Client: The target is the SseB protein N-terminal domain-containing protein from Malonomonas rubra: MATKLDEALALGAKDPKAQPLYYDLFLNSLFFIPVIEEKTAENDETKNDVNEDDGSLPLLVQANGNEYLMLFDTIKRLQDWADDSVKYAALPGHAVTEMSLPNLYWALNYGTEHQKMFEPKEIAWLKEIVRQTKDASEEQEKQEEPNQQDTE

The starting design is a 94-residue minibinder: QPDGPDLVIYTREQLRELLLRELLEYRRRRRAGEISEEEAAEELRRLFPWLVAFMDEAEKKEFDQKVEEYNEEELLEYLDDLVDRMIEKFRRRQ

Here is the predicted structure of the unmutated complex.
């Protein structure tokens, strides 16, 4: 029932020295993010609506004046929160971090005993770590390997 | 509103309004010279995954082609123009 991410979160809560391990695991874990789909356009037409596929937009939730991106580390947790028919995107933590709009909160595993809220300052710190990691990789590539681009 | 989780799911229109605000702030800072070209590229990279959901097929094709075709300077110039177009698009009513 508990995931490796849950265990790392609990360990970081007991021992601050373990918190960097949590964030490293977070950035390298896969997350399922509910998306909004425009069903009326699909229902309306038969001809064409590529916009509906391309209209996958992360669901945002407002609470107490704050906007939250919902993240779940398992499909079951997402479905328990929403329902079995929920649409979602699967992204690694570093991709979620890069794409998150400024000033969003995150609600991880909301509704479970393992939930964690991320505040904008924490997310901004994670964005900086991701940026620095990419910059370091690009500098190493420039200095040593004449090869191609980053991974995806 | 009651205690506890007073969760309101944003509509697509509310997300458009949020993105419009972000685009306007980006443009203001860009035109005021408050961010470098490198910083601008980073901010656009963060905004565009969200904006793709509001592009039509022709806009996506153009975007994909320009991303492949343009060098860094050309791409930034194109993306700034695209921001202006998206702002105008978001301000119109459907």
């Amino acid at each position: 029932m508990a995931t490796k991410l849950d265990e790392a979160l609990a360990l970081g809560a007991k021992d601050p020295k373990a918190q960097p391990l949590y964030y490293d695991l977070f950035l390298n874990s896969l997350f399922f993010i509910p998306v909004i789909e425009e069903k009326t356009a699909e229902n309306d037409e038969t001809k064409n609506d590529v916009n509906e596929d391309d209209g996958s937009l992360p669901l945002l939730v407002q609470a107490n004046g704050n906007e939250y991106l919902m993240l779940f580390d398992t499909i079951k947790r997402l479905q328990d929160w929403a329902d079995d028919s929920v649409k979602y995107a699967a992204l690694p933590g570093h991709a979620v971090t890069e794409m998150s709009l400024p000033n969003l909160y995150w609600a991880l595993n909301y509704g479970t005993e393992h939930q964690k809220m991320f505040e904008p300052k924490e997310i901004a710190w994670l964005k900086e770590i991701v940026r620095q990691t990419k910059d370091a990789s690009e500098e190493q590539e420039k200095q040593e390997e004449p090869n191609q681009q980053d991974t995806e | 509103q009651p205690d506890g989780p007073d969760l309101v799911i944003y509509t697509r229109e509310q997300l458009r309004e949020l993105l419009l605000r972000e685009l306007l702030e980006y443009r203001r800072r860009r035109r005021a010279g408050e961010i470098s070209e490198e910083e601008a590229a980073e901010e656009l990279r963060r905004l565009f995954p969200w904006l793709v959901a509001f592009m039509d097929e022709a806009e996506k094709k153009e975007f994909d082609q320009k991303v492949e075709e343009y060098n860094e300077e050309e791409l930034l110039e194109y993306l700034d123009d695209l921001v202006d177009r998206m702002i105008e698009k978001f301000r119109r009513r459907q």

How does it sit?

Consultant: It has no reliable placement on the target, so its contacts are unknown. All structures and binding outcomes here come from computation, not experiment.

Client: Take binder mutations Y10F in a loop, with W50Y and A53Q in helix 2. Do they bring about stronger binding than the start?

Consultant: No, predicted binding weakens. Both aromatic positions stay aromatic, and no trustworthy contacts explain the drop. The start remains the incumbent, the best design so far.

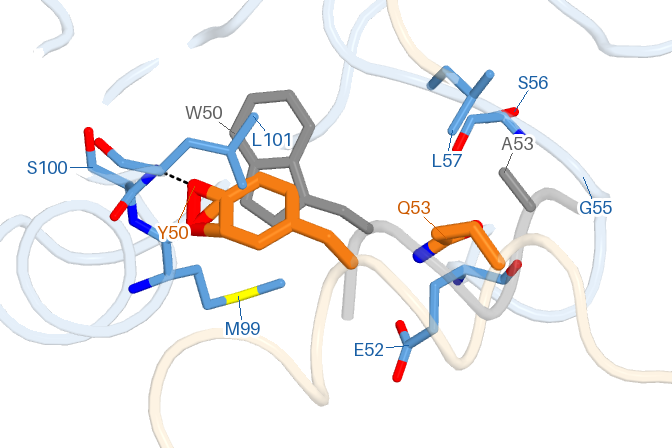
W50Y and A53Q near target L57, M99 and L101, with old side chains gray, new ones orange and target residues blue. These views use one predicted model apiece and draw its polar contacts as dashes; some don't hold up in repeat predictions, and the text doesn't count them.

Client: L15I in helix 1, F54M in helix 2 and E57D in helix 3: stronger or weaker?

Consultant: Weaker, by prediction. These mutations preserve hydrophobicity or charge, and the binder still finds no definite site.

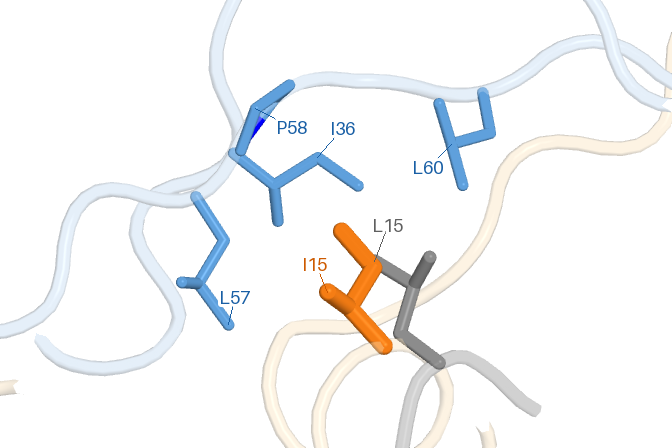
L15I with target I36, L57, P58 and L60.

Client: Are L15F and L18A in helix 1, plus F54Y, an improvement?

Consultant: No, a predicted regression. Bulk is redistributed along helix 1, but its position on the target stays uncertain.

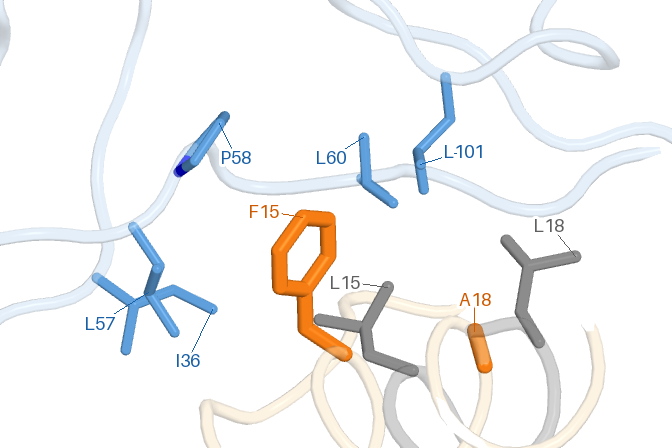
L15F and L18A with target I36, L60 and L101.

Client: Do R46N and V52I in helix 2, with M55W in the following loop, strengthen binding?

Consultant: No, modelled binding weakens. Removing a charge and enlarging two hydrophobic side chains leaves the placement unresolved.

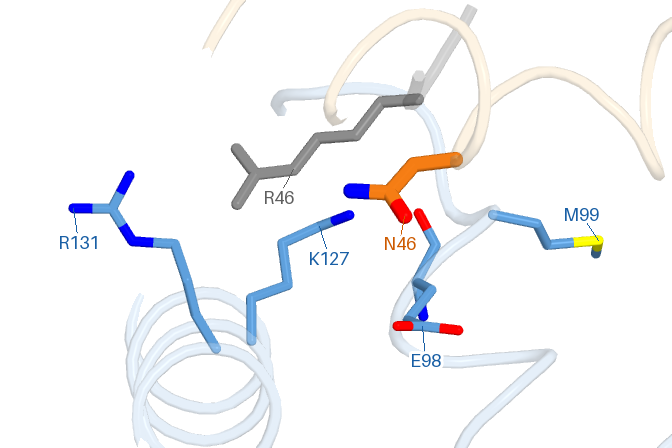
R46N with target E98, M99, K127 and R131.

Client: Which word fits I9L in the strand, Y10N beside it and E22L in helix 1: stronger or weaker?

Consultant: Weaker, as computed, again without dependable contacts to say why.

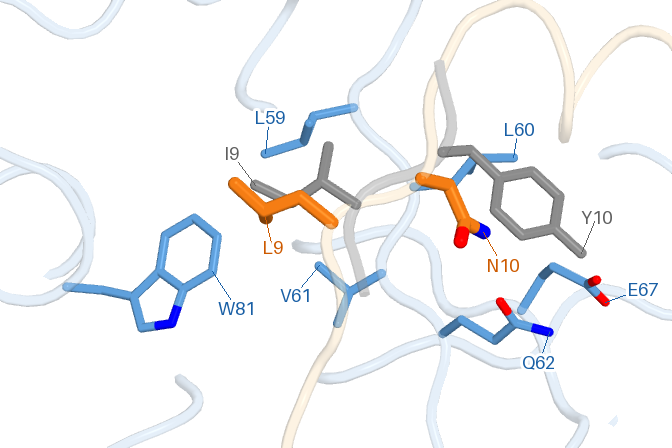
Y10N and I9L with target L60, Q62 and E67.

Client: Does the variant with L7K and I9K in the strand, plus V52A, improve binding?

Consultant: No, it is predicted to regress. Trading hydrophobic residues for lysines and a small alanine could cost packing, though no settled arrangement confirms that.

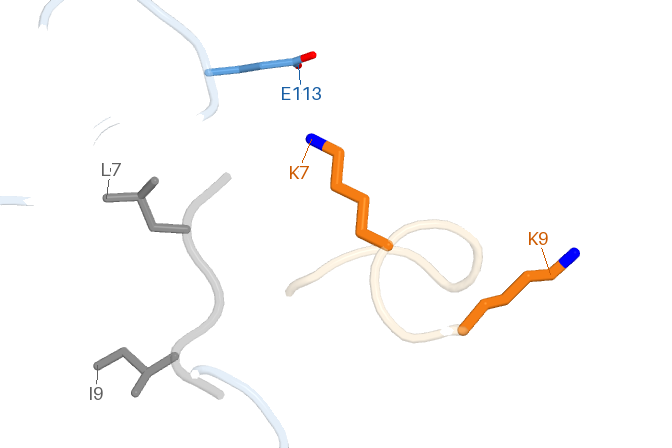
L7K and I9K near target E113, with the old binder overlaid on the new pose.

Client: Does V8D in the strand, with Y10E and E22Q, give stronger binding?

Consultant: No, computed binding weakens. The strand region becomes more acidic, but what it faces is unclear.

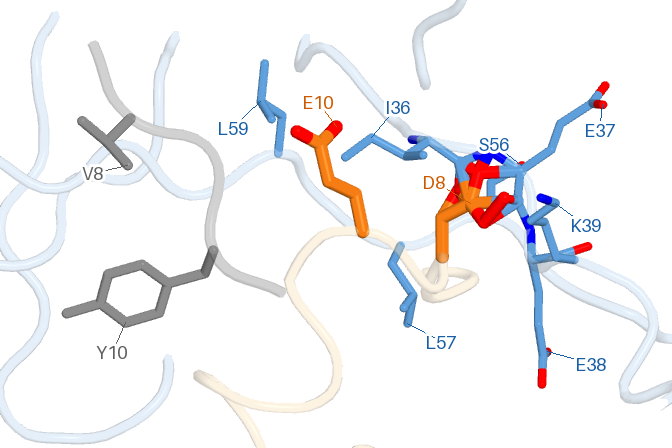
Y10E and V8D near target E37, E38 and K39, with the old binder overlaid on the new pose.

Client: V8D and R46N, now with R12Y in helix 1: stronger or weaker?

Consultant: Weaker in the prediction, with no reliable placement to interpret. The start is still the incumbent.

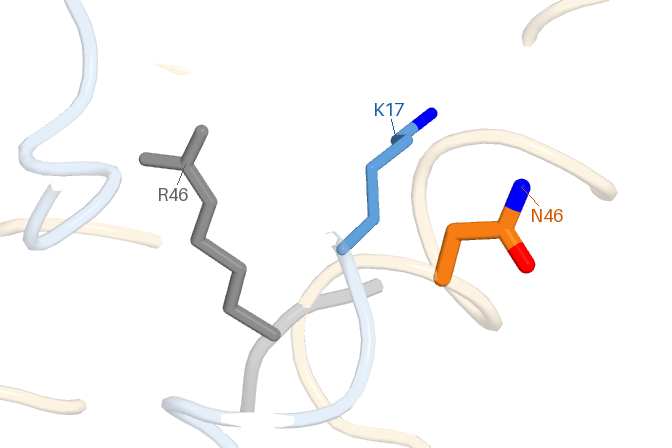
R46N near target K17, with the old binder overlaid on the new pose.

Client: Consider D3P in the opening loop, E25D in helix 1 and E77D in helix 4, all without known contacts. An improvement?

Consultant: Yes, a predicted improvement, and the new incumbent. The binder now has a defined position, with P3 against target Y68, Y110 and M117. Proline's nonpolar ring suits those neighbours and may stiffen the loop. D25 and D77 make no lasting target contact, so P3 is the likeliest contributor, though its effect is not isolated.

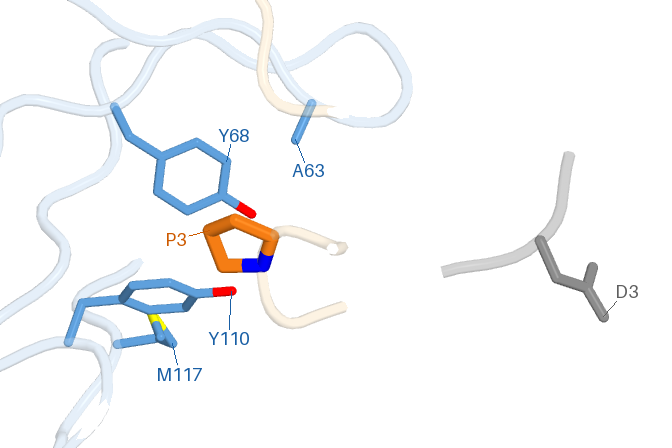
D3P near target Y68, Y110 and M117, with the old binder overlaid on the new pose.

Client: Next are R46I, L47F and E57G. In helix 2, R46 rests on target M99 near the similarly charged target K127, while L47 grazes target L101. Binder E57 has no steady partner. Does stronger binding result?

Consultant: Yes, predicted binding is far stronger, and all three join the incumbent. I46 lies against target L101, and F47 covers target L101 and P102; G57 stays uninvolved. Binder E42 gains a salt bridge to target R131, while binder L15 leaves target I36. Better hydrophobic coverage and less repulsion plausibly act together. Charge removal may not suffice, since both earlier R46N variants fare worse.

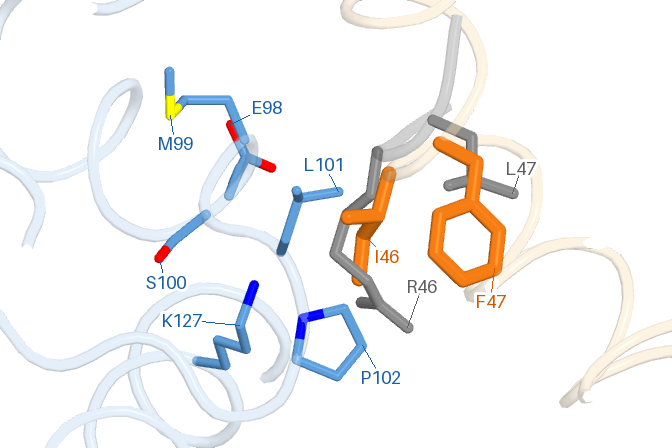
R46I and L47F with target M99, L101, P102 and K127.

Client: Now Q1G, Y10G and F63M. Q1's backbone hydrogen-bonds to target Y68. Y10 lies against target L60, Q62 and E67, hydrogen-bonding to that E67 and the L60 backbone. F63, in helix 3, has no stable target contact. Stronger or weaker?

Consultant: Neither; predicted binding is about equal, so the incumbent stays. G1 and M63 hold no target contacts, and G10 only brushes target I36 and L59. The binder shifts: its D6 replaces V8 in backbone pairing with target Q62, while its P5 and P2 take over target V61 and Y110 from L7. These gains may offset the losses.

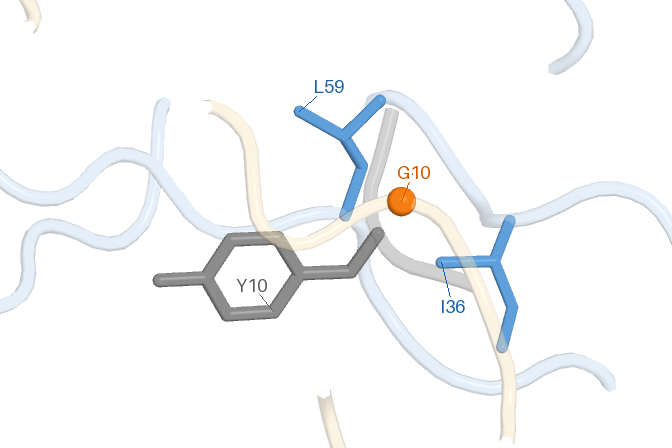
Y10G near target I36 and L59, with the old binder overlaid on the new pose.

Client: What about L7Y, L18F and F54N? L7 touches target V61 and Y110, L18 skims target L60 and L101, and F54 rests on target L57. Is this an improvement?

Consultant: No, a large predicted regression. Y7 meets target V61 and A63, F18 reaches target L60, E67, L101 and L104, and N54 scarcely reaches target E38 and L57. Binder R16 gains a salt bridge to target E38, but E42 loses its bridge to target R131. Polar asparagine may cover the target's leucine poorly, or the larger rings may displace the binder despite adding contacts.

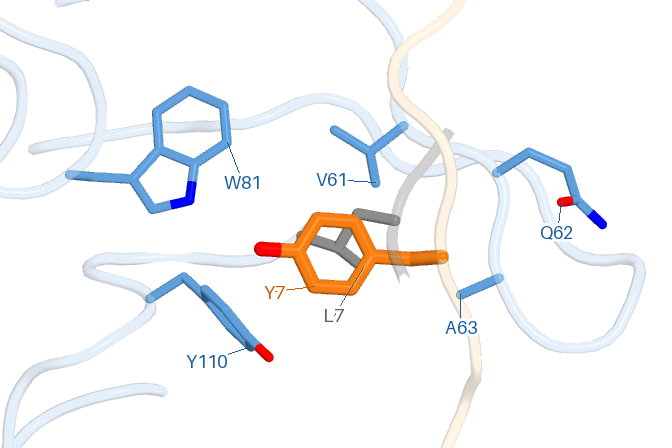
L7Y with target V61, A63 and Y110.

Client: Take P3H, L19A and F54W. P3 sits against target Y68, Y110 and M117, L19 in helix 1 against target L101, and F54 against target L57. Do they strengthen binding?

Consultant: No, modelled binding weakens greatly, and the binder loses its defined position. Three nonpolar contacts change at once, becoming more polar, smaller and bulkier respectively, so any could be responsible.

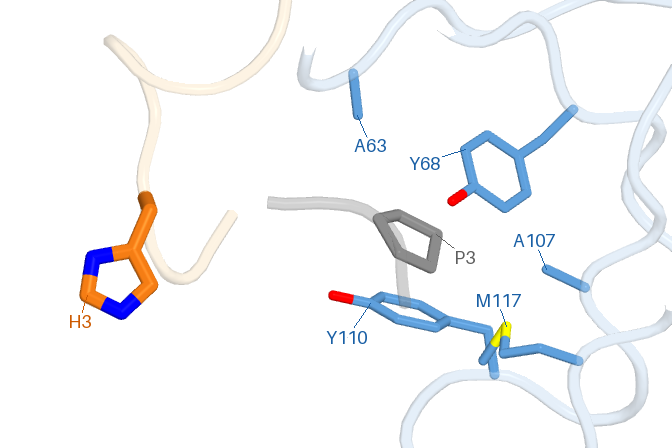
P3H near target Y68, Y110 and M117, with the variant overlaid on the earlier design's pose.

Client: Consider Q1G, W50Y and A53R. Q1 bonds to target Y68, and A53 touches target L57. W50 nestles among target P58, L60, M99, L101 and L104, hydrogen-bonding to that methionine's backbone. Stronger or weaker?

Consultant: Far weaker, by prediction. Y50 keeps the hydrogen bond and adds target L57, but loses target L60 and L104. R53 retains target L57, forms a salt bridge with target E38 and bonds to the backbone of target G55. G1 loses its contact, and binder E42 its bridge to target R131. Tyrosine may underfill the hydrophobic patch, with the new polar contacts failing to compensate, though the mutations cannot be separated.

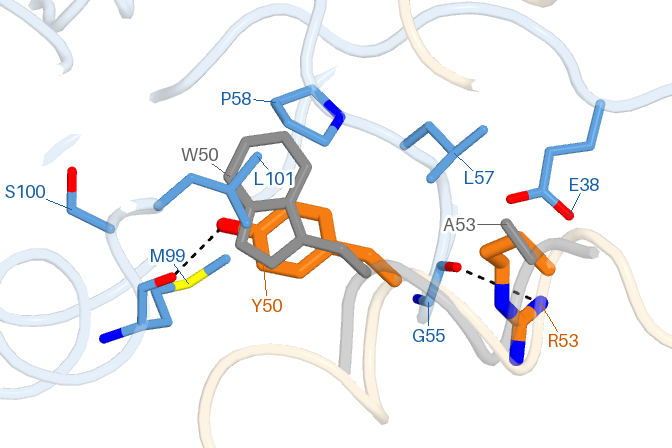
W50Y and A53R with target E38, G55, L57, M99 and L101.

Client: Now Y10G with R12L. Y10 still contacts target L60, Q62 and E67, and R12 forms a salt bridge with target E38. Is this variant an improvement?

Consultant: Yes, a predicted improvement, and both mutations are kept. L12 lies against target I36, E38 and T40, with its backbone hydrogen-bonding to that glutamate. G10 again brushes target I36 and L59. Binder D6 replaces V8 opposite target Q62 and bonds to the backbone of target N64. Binder P2 gains target Y110, while L7 leaves target V61 and Y110. Since the other Y10G variant only ties, leucine's packing plausibly makes the difference, although that variant also carries Q1G and F63M.

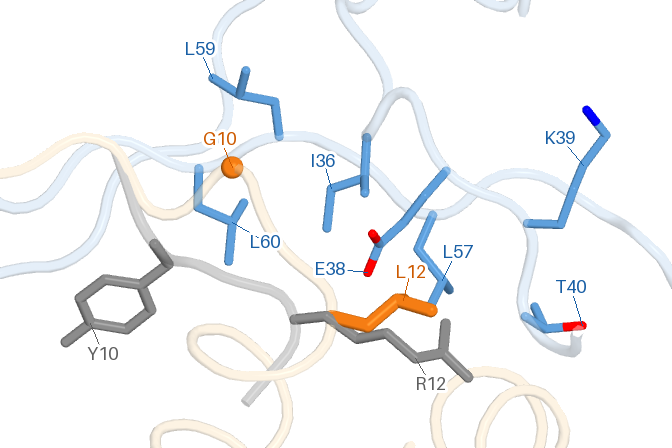
R12L and Y10G with target I36, E38, T40 and L59.

Client: Which design is best overall?

Consultant: This incumbent, predicted to bind far better than the start, with a confidently modelled interface. It carries D3P, Y10G, R12L, E25D, R46I, L47F, E57G and E77D: QPPGPDLVIGTLEQLRELLLRELLDYRRRRRAGEISEEEAAEELRIFFPWLVAFMDGAEKKEFDQKVEEYNEEELLDYLDDLVDRMIEKFRRRQ

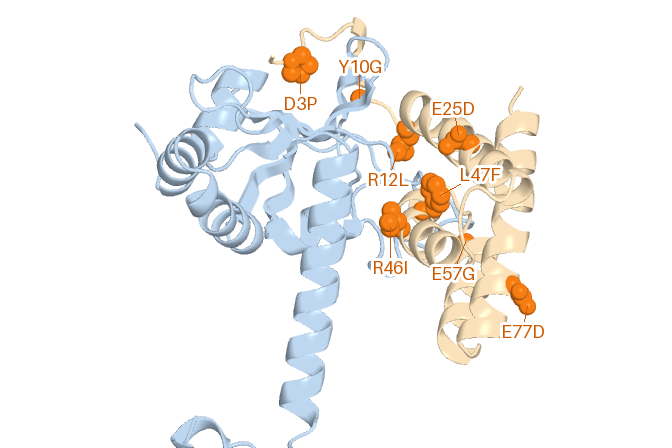
The final complex, with the target pale blue, the binder pale orange and side chains that differ from the start as orange spheres.

Client: What does this target want from a binder?

Consultant: The predictions favor hydrophobic coverage around target L101, supplied by binder L19, I46, F47 and W50, whose large ring also hydrogen-bonds to the backbone of target M99. Nearby, they favor leucines at binder positions 12 and 15 against target I36, with small A53 and aromatic F54 over target L57.

The binder's strand pairs through its backbone, D6 and L7 with target Q62 and I9 with target L60, while position 10 can do without a side chain. Prolines at binder positions 2, 3 and 5 cover target Y110, M117, A63 and V61. Complementary charges complete the interface: binder E42 with target R131, and binder R21 with target E67.

Because the mutations come in groups, the cautions are tentative. The predictions disfavor a positive charge near target K127, shrinking binder W50 or L19, and replacing binder F54, where methionine, tyrosine, asparagine and tryptophan all appear in poorer variants. They favor preserving hydrophobic fit over adding a salt bridge at its expense.